# Antibody Fv variants against a Bacillales NETI motif-containing protein

The site on this NETI motif-containing protein from Bacillales posed a problem of charge and solvation. Formed mostly by β-strands, it was crowded with lysines and arginines, with glutamates and a few hydrophobic side chains among them. Charged groups are well solvated in water, and any binder that covers them must make up for the water it displaces.

Target sequence: MAQKKQPKKKKFKVEPGESLSDVLAAMRSEGYQPVRRFEQPVFKEENGEITVSHQEIMFEGKLINEDEPK

Starting Fv: VH: EVQLVQSGAEVKKPGESLKISCKGSGYTFTDYIIGWVRQMPGKGLEWMGDIDLKDSLMTYSEKFKVQVTISADKSISTAYLQWSSLKASDTAMYYCAREPDDPDDPDLIFLDYWGQGTLVTVSS VL: DIVMTQTPLSLSVTPGQPASISCRSSQSYTENNYVGDPHWYLQKPGQSPQLLIYKVSNRASGVPDRFSGSGSGTDFTLKISRVEAEDVGVYYCSQFNVTSTTFGQGTKVEIK

Predicted complex (target, then binder):
């Protein structure tokens, strides 16, 4: 019996230039629904100091099953 | 057996920095999420943010995301809440609490065990 | 952000009588807005909060069966079939969406 292994939870990074609707579409095409948003600072060094360059957004998705209980 | 033990009460002045801790024991620390909750004197509970310890990813409440930093040291099973410059309005009880991170059930988003709290008093 | 509105904010109960607390959410689940099932916590005097009910109606470990939860959509209820002295404290509902967790204002339960 072969079993396709998809993780029940998966993280999706918001790519540069993507809208939130694009991320949701990519998640849905893989069978995932968003359940949590993460924000990570990306740091840079200027003049010997560490500063925030920008924020990266990631979503955690949960796998949707055909027999998902309600 | 599951325990979250927080660092002791703090009395600080405005402008000082502070880092409080929450040490987990009796379970596999990196399999869970640690959240931080503020309770101002005589008030209700306010979620501040959390940290996913498996991947070291944080979620912050918009209210708190520029005021505090959440971090962890996995090698000693400890999460931290940190201020770079305290204000008198930061006077409160601060709780850490544990959230399940079950790979087979992503809907377990609740705080099942709580620390004893850390009272932070900020006054001039 | 979700707003969780509890009623009443204070409740004085004769021992052995039932109590009921309502929690109303400003949001419900849609395909474009994930909202998790609400939970209930109890904070007894001088203590940390403790999980009481999770996912609407599931009792946490060690919670007596006189506590029950129900509801759907935006309206949820916690019931205590017979209030005992040890049940005094502040009861909070909570709910999670994709970006945040929100607590209700709390309902203080006292013995009359």
């Amino acid at each position: 019996m072969a079993q396709k292994k998809q993780p029940k939870k998966k993280k999706f990074k918001v790519e540069p230039g993507e809208s939130l609707s694009d991320v949701l579409a990519a998640m849905r095409s893989e069978g995932y629904q968003p359940v949590r948003r993460f924000e990570q600072p990306v740091f840079k060094e200027e003049n010997g100091e560490i500063t925030v360059s920008h924020q990266e957004i990631m979503f955690e998705g949960k796998l949707i099953n055909e027999d998902e209980p309600k | 057996e599951v325990q979250l033990v927080q660092s002791g009460a703090e009395v600080k002045k405005p402008g000082e920095s502070l880092k409080i801790s929450c040490k987990g024991s009796g379970y596999t620390f990196t399999d869970y999420i640690i959240g931080w909750v503020r309770q101002m004197p005589g008030k209700g509970l306010e979620w501040m943010g959390d940290i996913d310890l498996k991947d070291s990813l944080m979620t912050y409440s918009e209210k708190f995301k520029v005021q505090v930093t959440i971090s962890a040291d996995k090698s000693i099973s400890t999460a931290y809440l940190q201020w770079s410059s305290l204000k008198a309005s930061d006077t409160a009880m601060y709780y850490c609490a544990r959230e399940p991170d079950d790979p087979d059930d992503p809907d377990l988003i609740f705080l099942d065990y709580w620390g004893q709290g850390t009272l932070v008093t900020v006054s001039s | 952000d979700i707003v969780m509105t509890q009623t009443p904010l204070s409740l004085s109960v004769t021992p052995g009588q039932p109590a009921s607390i309502s929690c109303r959410s400003s949001q419900s689940y849609t395909e474009n807005n994930y909202v998790g099932d609400p939970h209930w916590y109890l904070q007894k005097p001088g203590q940390s909060p403790q999980l009481l009910i999770y996912k609407v109606s599931n009792r946490a470990s060690g919670v007596p069966d006189r506590f029950s939860g129900s509801g759907s959509g935006t309206d949820f209820t916690l019931k205590i079939s017979r209030v005992e002295a040890e049940d005094v404290g502040v009861y909070y509902c909570s709910q999670f969406n994709v970006t945040s967790t929100t607590f209700g204002q709390g309902t203080k339960v006292e013995i009359k």

All structures and outcomes described here were predicted by a model, and none was verified by experiment. Binder residues are marked VH or VL, and unmarked residues belong to the target. Numbering runs sequentially along each chain and follows no antibody scheme. Each step was compared with the parent sequence, meaning the best design up to that point.

## Step 1: VH Met58→Leu

VH Met58, in CDR-H2, became leucine. The starting Fv could not be placed reliably on the target, so the methionine had no assignable contacts. Predicted affinity stayed about level, and the change was not kept. The leucine formed a main-chain hydrogen bond with the backbone of Glu39, an interaction that requires no particular side chain.

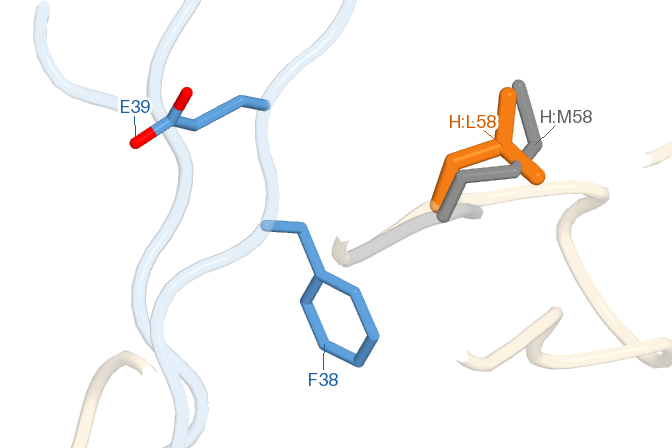
VH Met58→Leu near Phe38 and Glu39, with the old side chain in gray, the new one in orange and target residues in blue. Only one of the repeated predictions is pictured each time, with dashes for its possible hydrogen bonds; a bond that most other predictions lack is treated as absent in the text.

## Step 2: VH Asp55→Trp

Tryptophan replaced VH Asp55, another CDR-H2 residue whose partners were undefined. Computed binding hardly moved, and the parent sequence stood. The binding mode remained uncertain, leaving no contacts to interpret.

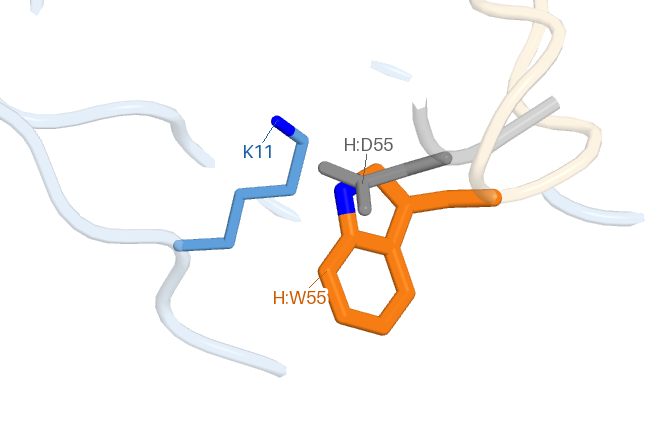
VH Asp55→Trp shown with the target's Lys11.

## Step 3: VH Asp52→Glu

VH Asp52 in CDR-H2, likewise without known contacts, was lengthened by one methylene. Predicted affinity increased, and this variant became the parent sequence. In the now well-defined complex, VH Glu52 formed a salt bridge with Lys11 and lay against Phe38. The extra reach probably let it engage both, outweighing the repulsion from nearby Glu60.

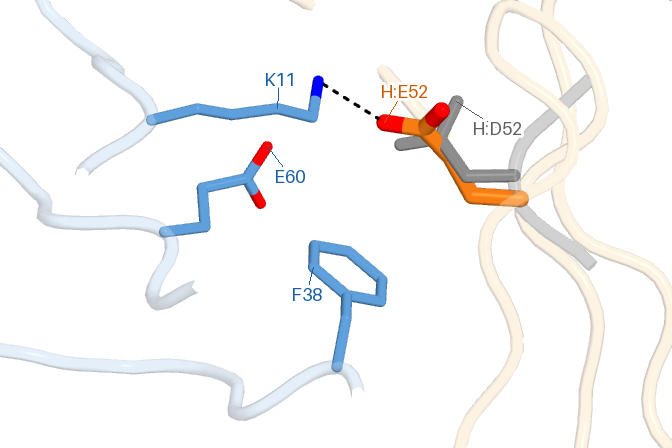
VH Asp52→Glu among Lys11, Phe38 and Glu60.

## Step 4: VH Pro106→Trp

VH Pro106 in CDR-H3, which rested against Lys9 and Lys62, was changed to tryptophan. The variant underperformed in silico and was dropped. It no longer had a dependable placement on the target. Proline may have held the loop in shape, or the indole may have been too large for the space.

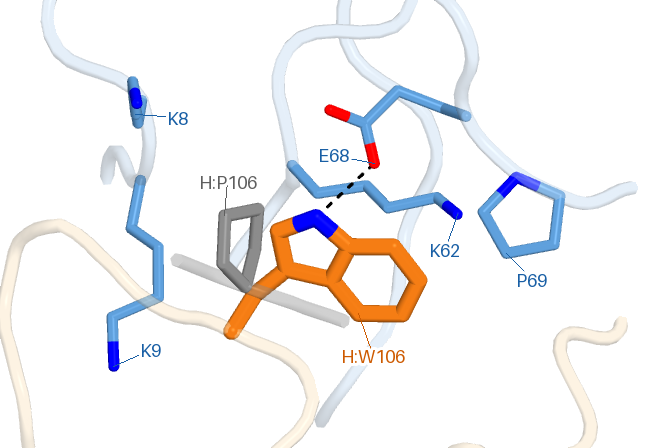
VH Pro106→Trp with target residues including Lys8, Lys9 and Lys62.

## Step 5: VH Leu57→Asp

Aspartate took the place of VH Leu57, a CDR-H2 residue in contact with Lys11 and Phe38. Computed binding went down, so leucine stayed. The aspartate still touched Phe38 and added a salt bridge to Lys11 and a hydrogen bond to Gln40, but a backbone hydrogen bond between VH Asp102 and Lys9 disappeared. The new polar contacts apparently did not repay that loss and the cost of desolvating a carboxylate beside an aromatic ring.

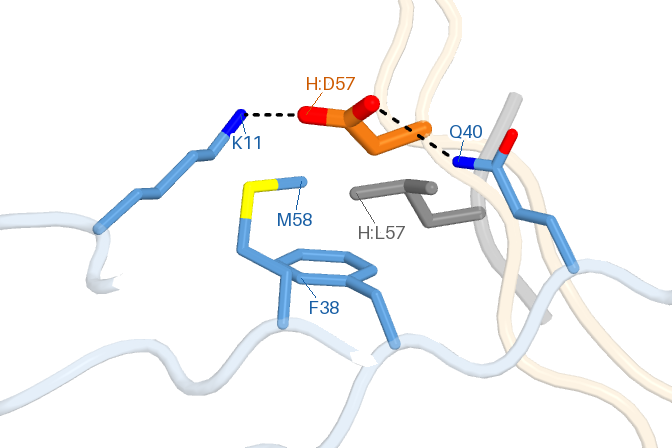
VH Leu57→Asp beside the target's Lys11, Phe38, Gln40 and Met58.

## Step 6: VH Ile33→Leu / VH Asp101→Gly

VH Ile33 in CDR-H1, which grazed Arg36, became leucine. VH Asp101 in CDR-H3, which paired with Lys9 while sitting near the like charge of Glu60, became glycine. Predicted affinity decreased sharply, and both changes were discarded. No reliable complex emerged. Losing a salt bridge while loosening CDR-H3 was a plausible cause, although neither change was tested alone.

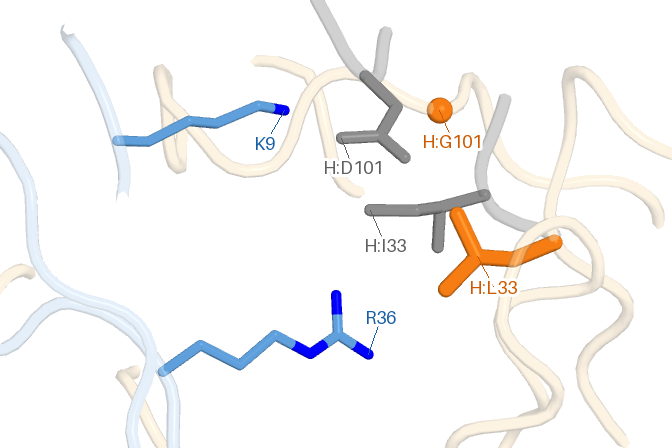
VH Ile33→Leu / VH Asp101→Gly with Lys9 and Arg36.

## Step 7: VL Val98→Ser

Serine replaced VL Val98 in CDR-L3. The valine nestled among Pro34, Val35, Arg36, Arg37 and Phe59, and its backbone hydrogen-bonded to that of Arg37. By the score, the variant was inferior and was not kept. Serine preserved the backbone bond but none of the packing. VH Glu52 also left Phe38, and VH Met58 and VH Thr59 lost their bonds to the target backbone. A nonpolar side chain here seemed to help seat both chains.

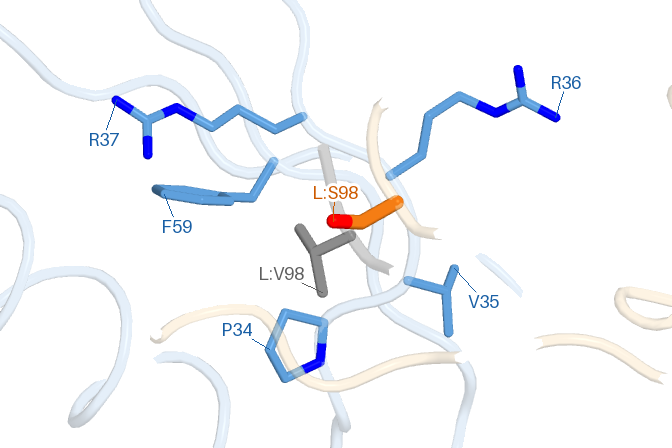
VL Val98→Ser amid Pro34, Val35, Arg36, Arg37 and Phe59.

## Step 8: VH Met58→Ile / VL Thr99→Arg

VH Met58, bonded backbone to backbone with Glu39, became isoleucine, while VL Thr99 in CDR-L3, which leaned on Arg37, became arginine. The pair underperformed the parent sequence in silico and was set aside. Isoleucine lost the bond and only brushed Phe38, Glu39 and Gln40, and the arginine put positive charge next to Arg37. VL Tyr34 gained contact with Gln33 as VL Phe96 left Arg36. Charge repulsion, disturbed backbone pairing or both could have been responsible.

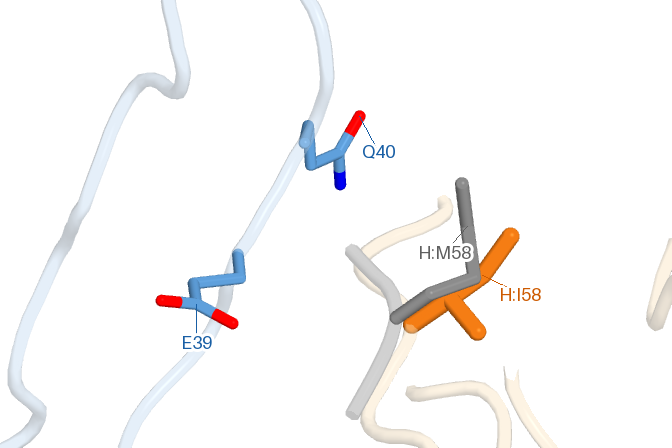
VH Met58→Ile alongside Glu39 and Gln40.

## Step 9: VH Thr59→Tyr

VH Thr59 in CDR-H2, hydrogen-bonded to the backbone of Arg37, was exchanged for tyrosine. Predicted affinity decreased, and threonine was retained. The ring lay against Arg37 and Phe38 without making that bond. VL Tyr34 reached Gln33, but VL Phe96 and VL Thr99 came away from Arg36 and Arg37, respectively. The larger residue probably gave up a well-placed hydroxyl and nudged CDR-L3 aside.

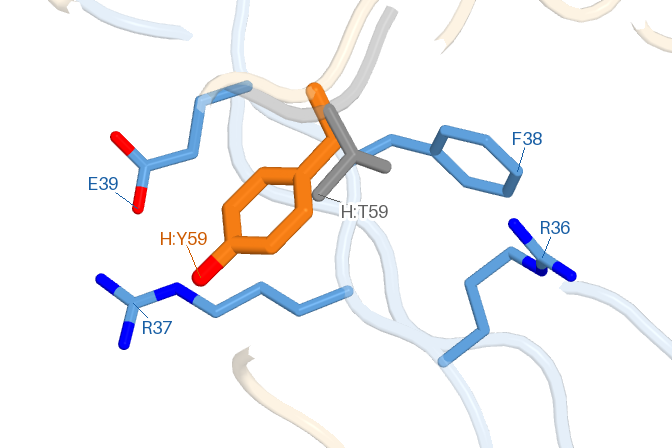
VH Thr59→Tyr next to the strand from Arg36 to Glu39.

## Step 10: VL Asn97→Phe

Phenylalanine was substituted for VL Asn97, a CDR-L3 residue in only glancing contact with Val35. Computed binding went down, leaving the parent sequence in place. The ring found no lasting partner on the target. Although VL Tyr34 picked up Gln33 and Lys62, VL Val98 lost its packing with Val35 and Arg36 and its backbone bond to Arg37. The asparagine may therefore have supported the loop shape that positioned its neighbor.

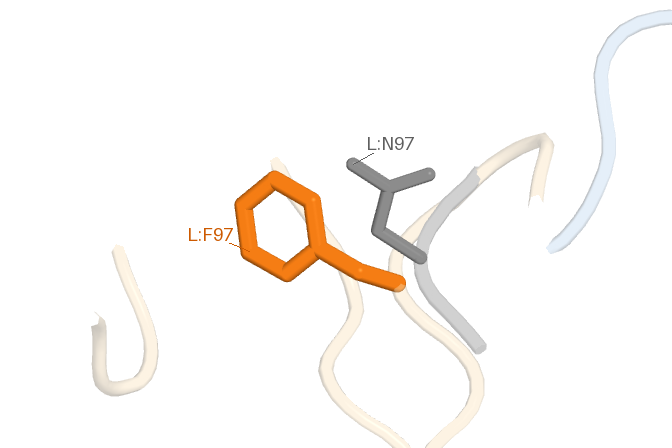
VL Asn97→Phe, with no target residue near enough to draw.

## Step 11: VH Leu57→Lys

VH Leu57, lying against Lys11 and Phe38, was this time changed to lysine. The result was inferior by the score and was not carried forward. The lysine touched Phe38 and the target's Met58 but not Lys11, which may have repelled it. VL Tyr34 gained Gln33, and VL Phe96 lost Arg36. Since both charges had now fared worse than leucine, this position appeared to prefer a nonpolar side chain.

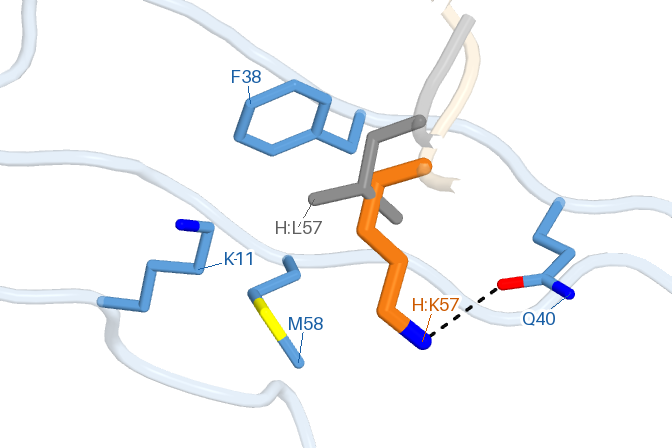
VH Leu57→Lys with the target's Lys11, Phe38, Gln40 and Met58.

## Step 12: VH Asp102→Asn / VL Tyr34→Leu

Asparagine replaced VH Asp102 in CDR-H3, which shared a backbone hydrogen bond with Lys9, and leucine replaced VL Tyr34 in CDR-L1, which covered Val35. Predicted affinity decreased, and neither was kept. The asparagine merely skimmed Lys9, the leucine shifted to Pro34, and VL Tyr29 lost its hydrogen bond to Gln33. Either the removal of negative charge near a lysine or the rearrangement of CDR-L1 might have explained the decline.

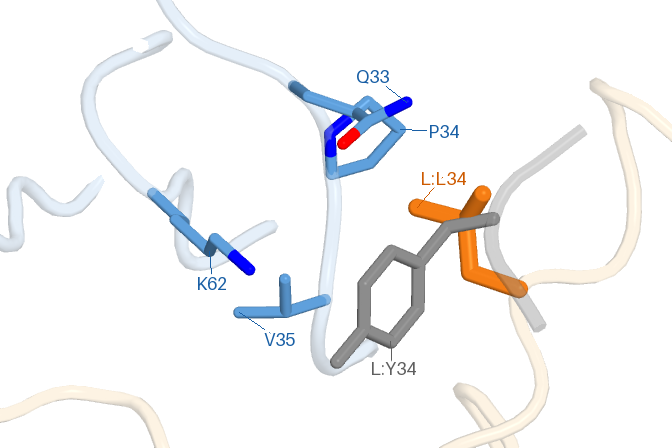
VL Tyr34→Leu near Gln33, Pro34, Val35 and Lys62.

## Step 13: VH Met58→Leu / VL Val98→Met

VH Met58, the backbone partner of Glu39, became leucine, and VL Val98, seated against Pro34 through Arg37 and Phe59, became methionine. Computed binding was essentially unchanged, so the parent sequence remained. VL Met98 held on to Pro34, Val35, Phe59 and the Arg37 backbone bond, while VH Leu58 made only faint contacts. The VH Asp50 salt bridge to Arg36 and the VH Thr59 bond to Arg37 were lost. Unlike serine, methionine presumably supplied enough hydrophobic surface for this patch.

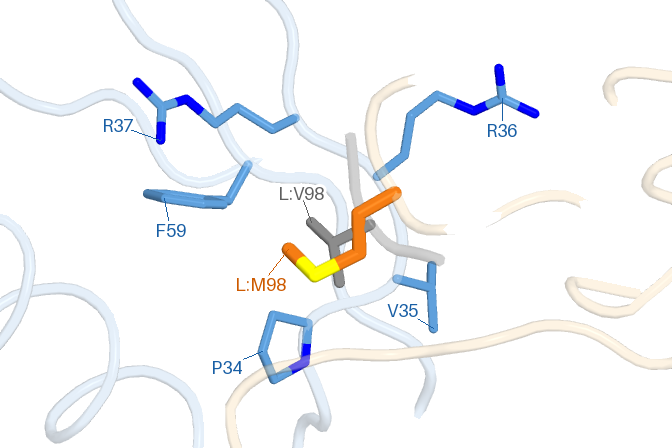
VL Val98→Met facing Pro34 through Arg37 and Phe59.

## Step 14: VH Glu99→Asp

VH Glu99 in CDR-H3, salt-bridged to Arg36, was shortened to aspartate. The two designs performed about equally in silico, and glutamate stayed. Aspartate kept the bridge, whereas VH Asp50 lost its own to the same arginine. New packing of VH Ile33 and VH Ile109 against Arg36, and of VH Pro106 against Lys8, may have compensated.

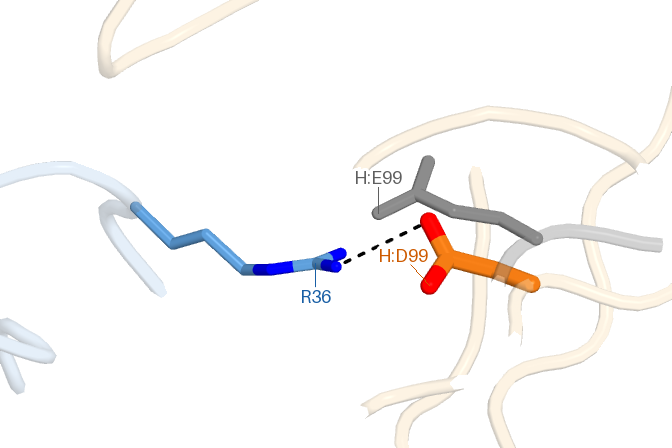
VH Glu99→Asp beside Arg36.

## Step 15: VL Phe96→Gln

VL Phe96 in CDR-L3, which lay against Arg36, was changed to glutamine. Computed binding went up, making this the new parent sequence. Glutamine made only marginal contact with Val35 and Arg36, and VH Asp107 stopped packing against Lys62, so the contacts did not explain the gain. A smaller polar residue may have better suited the charged surroundings of Arg36.

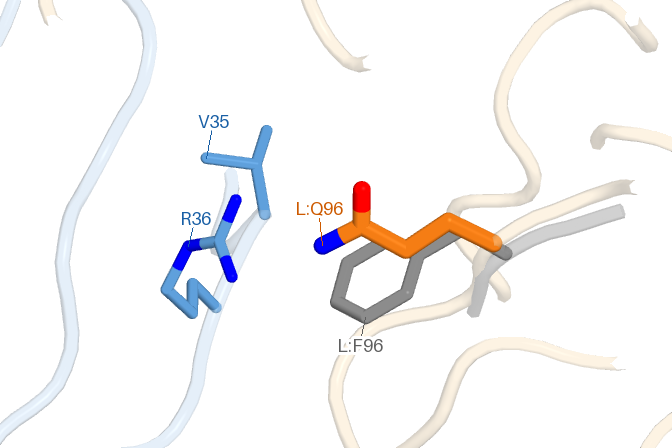
VL Phe96→Gln with Val35 and Arg36.

## Step 16: VH Met58→Leu

Leucine again replaced VH Met58, which in this parent sequence touched Gln40 as well as bonding to the Glu39 backbone. Predicted affinity held steady, and methionine was retained. The backbone bond survived, the Gln40 contact went, and VH Pro106 gained Lys8. As before, the two side chains seemed interchangeable, consistent with a mainly backbone role.

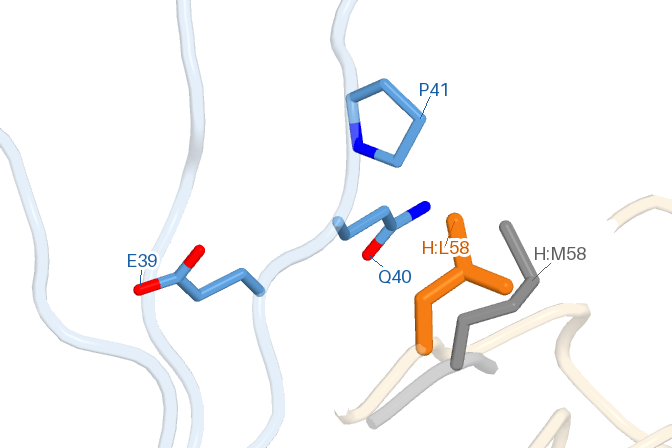
VH Met58→Leu near Glu39, Gln40 and Pro41.

## Step 17: VH Ile33→Phe / VH Leu111→Tyr

VH Ile33, just within reach of Arg36, became phenylalanine, and VH Leu111 in CDR-H3, which had no consistent target contact, became tyrosine. This variant was superior by the score, and both changes were carried forward. VH Phe33 lay against Arg36 and Phe38, VH Pro106 gained Lys8, and VH Tyr111 still lacked a steady partner. An aromatic ring suits both guanidinium and phenyl neighbors, which offered one explanation, but an indirect effect of the tyrosine could not be separated from it.

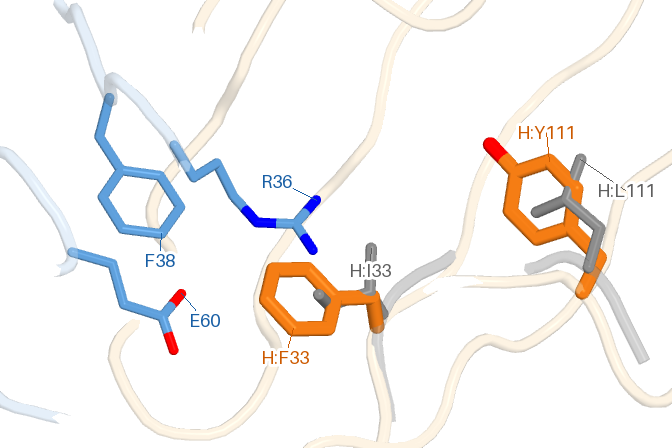
VH Ile33→Phe / VH Leu111→Tyr with Arg36, Phe38 and Glu60.

## Step 18: VL Glu31→Arg / VL Asn32→Leu

In CDR-L1, arginine replaced VL Glu31, which grazed the helical residue Arg28, and leucine replaced VL Asn32, which hydrogen-bonded to it. Computed binding showed no clear shift, and the pair was not adopted. The arginine made backbone hydrogen bonds with Arg28 and Gln33 and touched Ile64 and Lys70, while the leucine rested on Arg28. VL Thr30 gained a backbone bond with Gln33, and VH Pro106 lost Lys8. The added contacts may have been offset by the lost ones and by more positive charge near a basic surface.

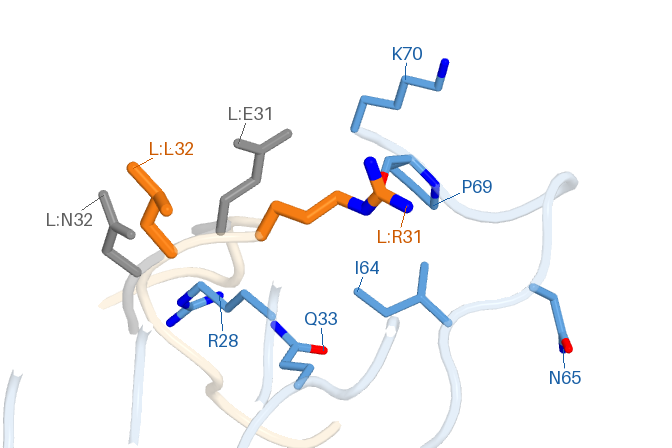
VL Glu31→Arg / VL Asn32→Leu with target residues including Arg28, Gln33, Ile64 and Lys70.

## The resulting design

The best design was that of step 17, carrying VH Ile33→Phe / VH Asp52→Glu / VH Leu111→Tyr / VL Phe96→Gln. It far outperformed the starting Fv in silico, and its interface was predicted with moderate confidence.

Final Fv: VH: EVQLVQSGAEVKKPGESLKISCKGSGYTFTDYFIGWVRQMPGKGLEWMGDIELKDSLMTYSEKFKVQVTISADKSISTAYLQWSSLKASDTAMYYCAREPDDPDDPDLIFYDYWGQGTLVTVSS VL: DIVMTQTPLSLSVTPGQPASISCRSSQSYTENNYVGDPHWYLQKPGQSPQLLIYKVSNRASGVPDRFSGSGSGTDFTLKISRVEAEDVGVYYCSQQNVTSTTFGQGTKVEIK

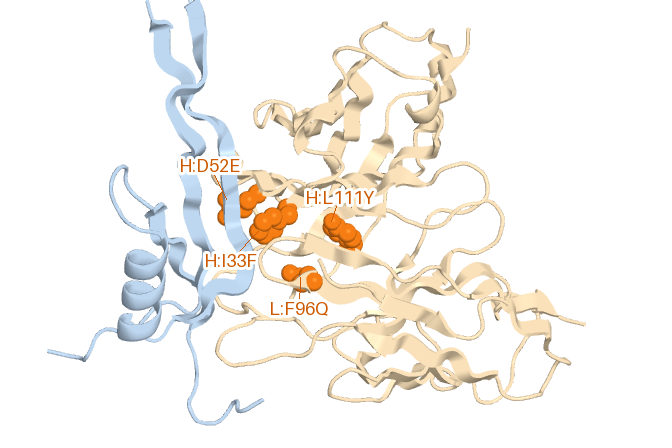
The whole final complex, with the target in pale blue, the binder in pale orange and side chains that differ from the start as orange spheres.

## What the predictions favored

The predictions favored carboxylates facing the target's basic residues. VH Asp50 and VH Glu99 paired with Arg36, VH Glu52 and VH Asp55 with Lys11, VH Asp101 with Lys9, and VH Asp107 with Lys62. Length mattered at VH 52, where glutamate was preferred, while either acid served at VH 99. Framework residue VH Lys65 added a bridge to Glu39.

Between the charges, the model preferred nonpolar contact: leucine at VH 57 against Phe38, and valine, or possibly methionine, at VL 98 against Pro34, Val35 and Phe59. Phenylalanine at VH 33 was favored in combination with tyrosine at VH 111, and glutamine ranked above phenylalanine at VL 96. Hydrogen bonds from VH Met58, VH Thr59 and VL Val98 held the target's strand backbone at Arg37 and Glu39.

The changes to avoid, by these predictions, were a charge at VH 57, serine at VL 98, and bulky aromatics at VH 59, VH 106 or VL 97. Paired changes that removed a CDR-H3 aspartate or placed arginine beside Arg37 also ranked lower. Added contacts tended not to help when they displaced existing backbone bonds or hydrophobic packing.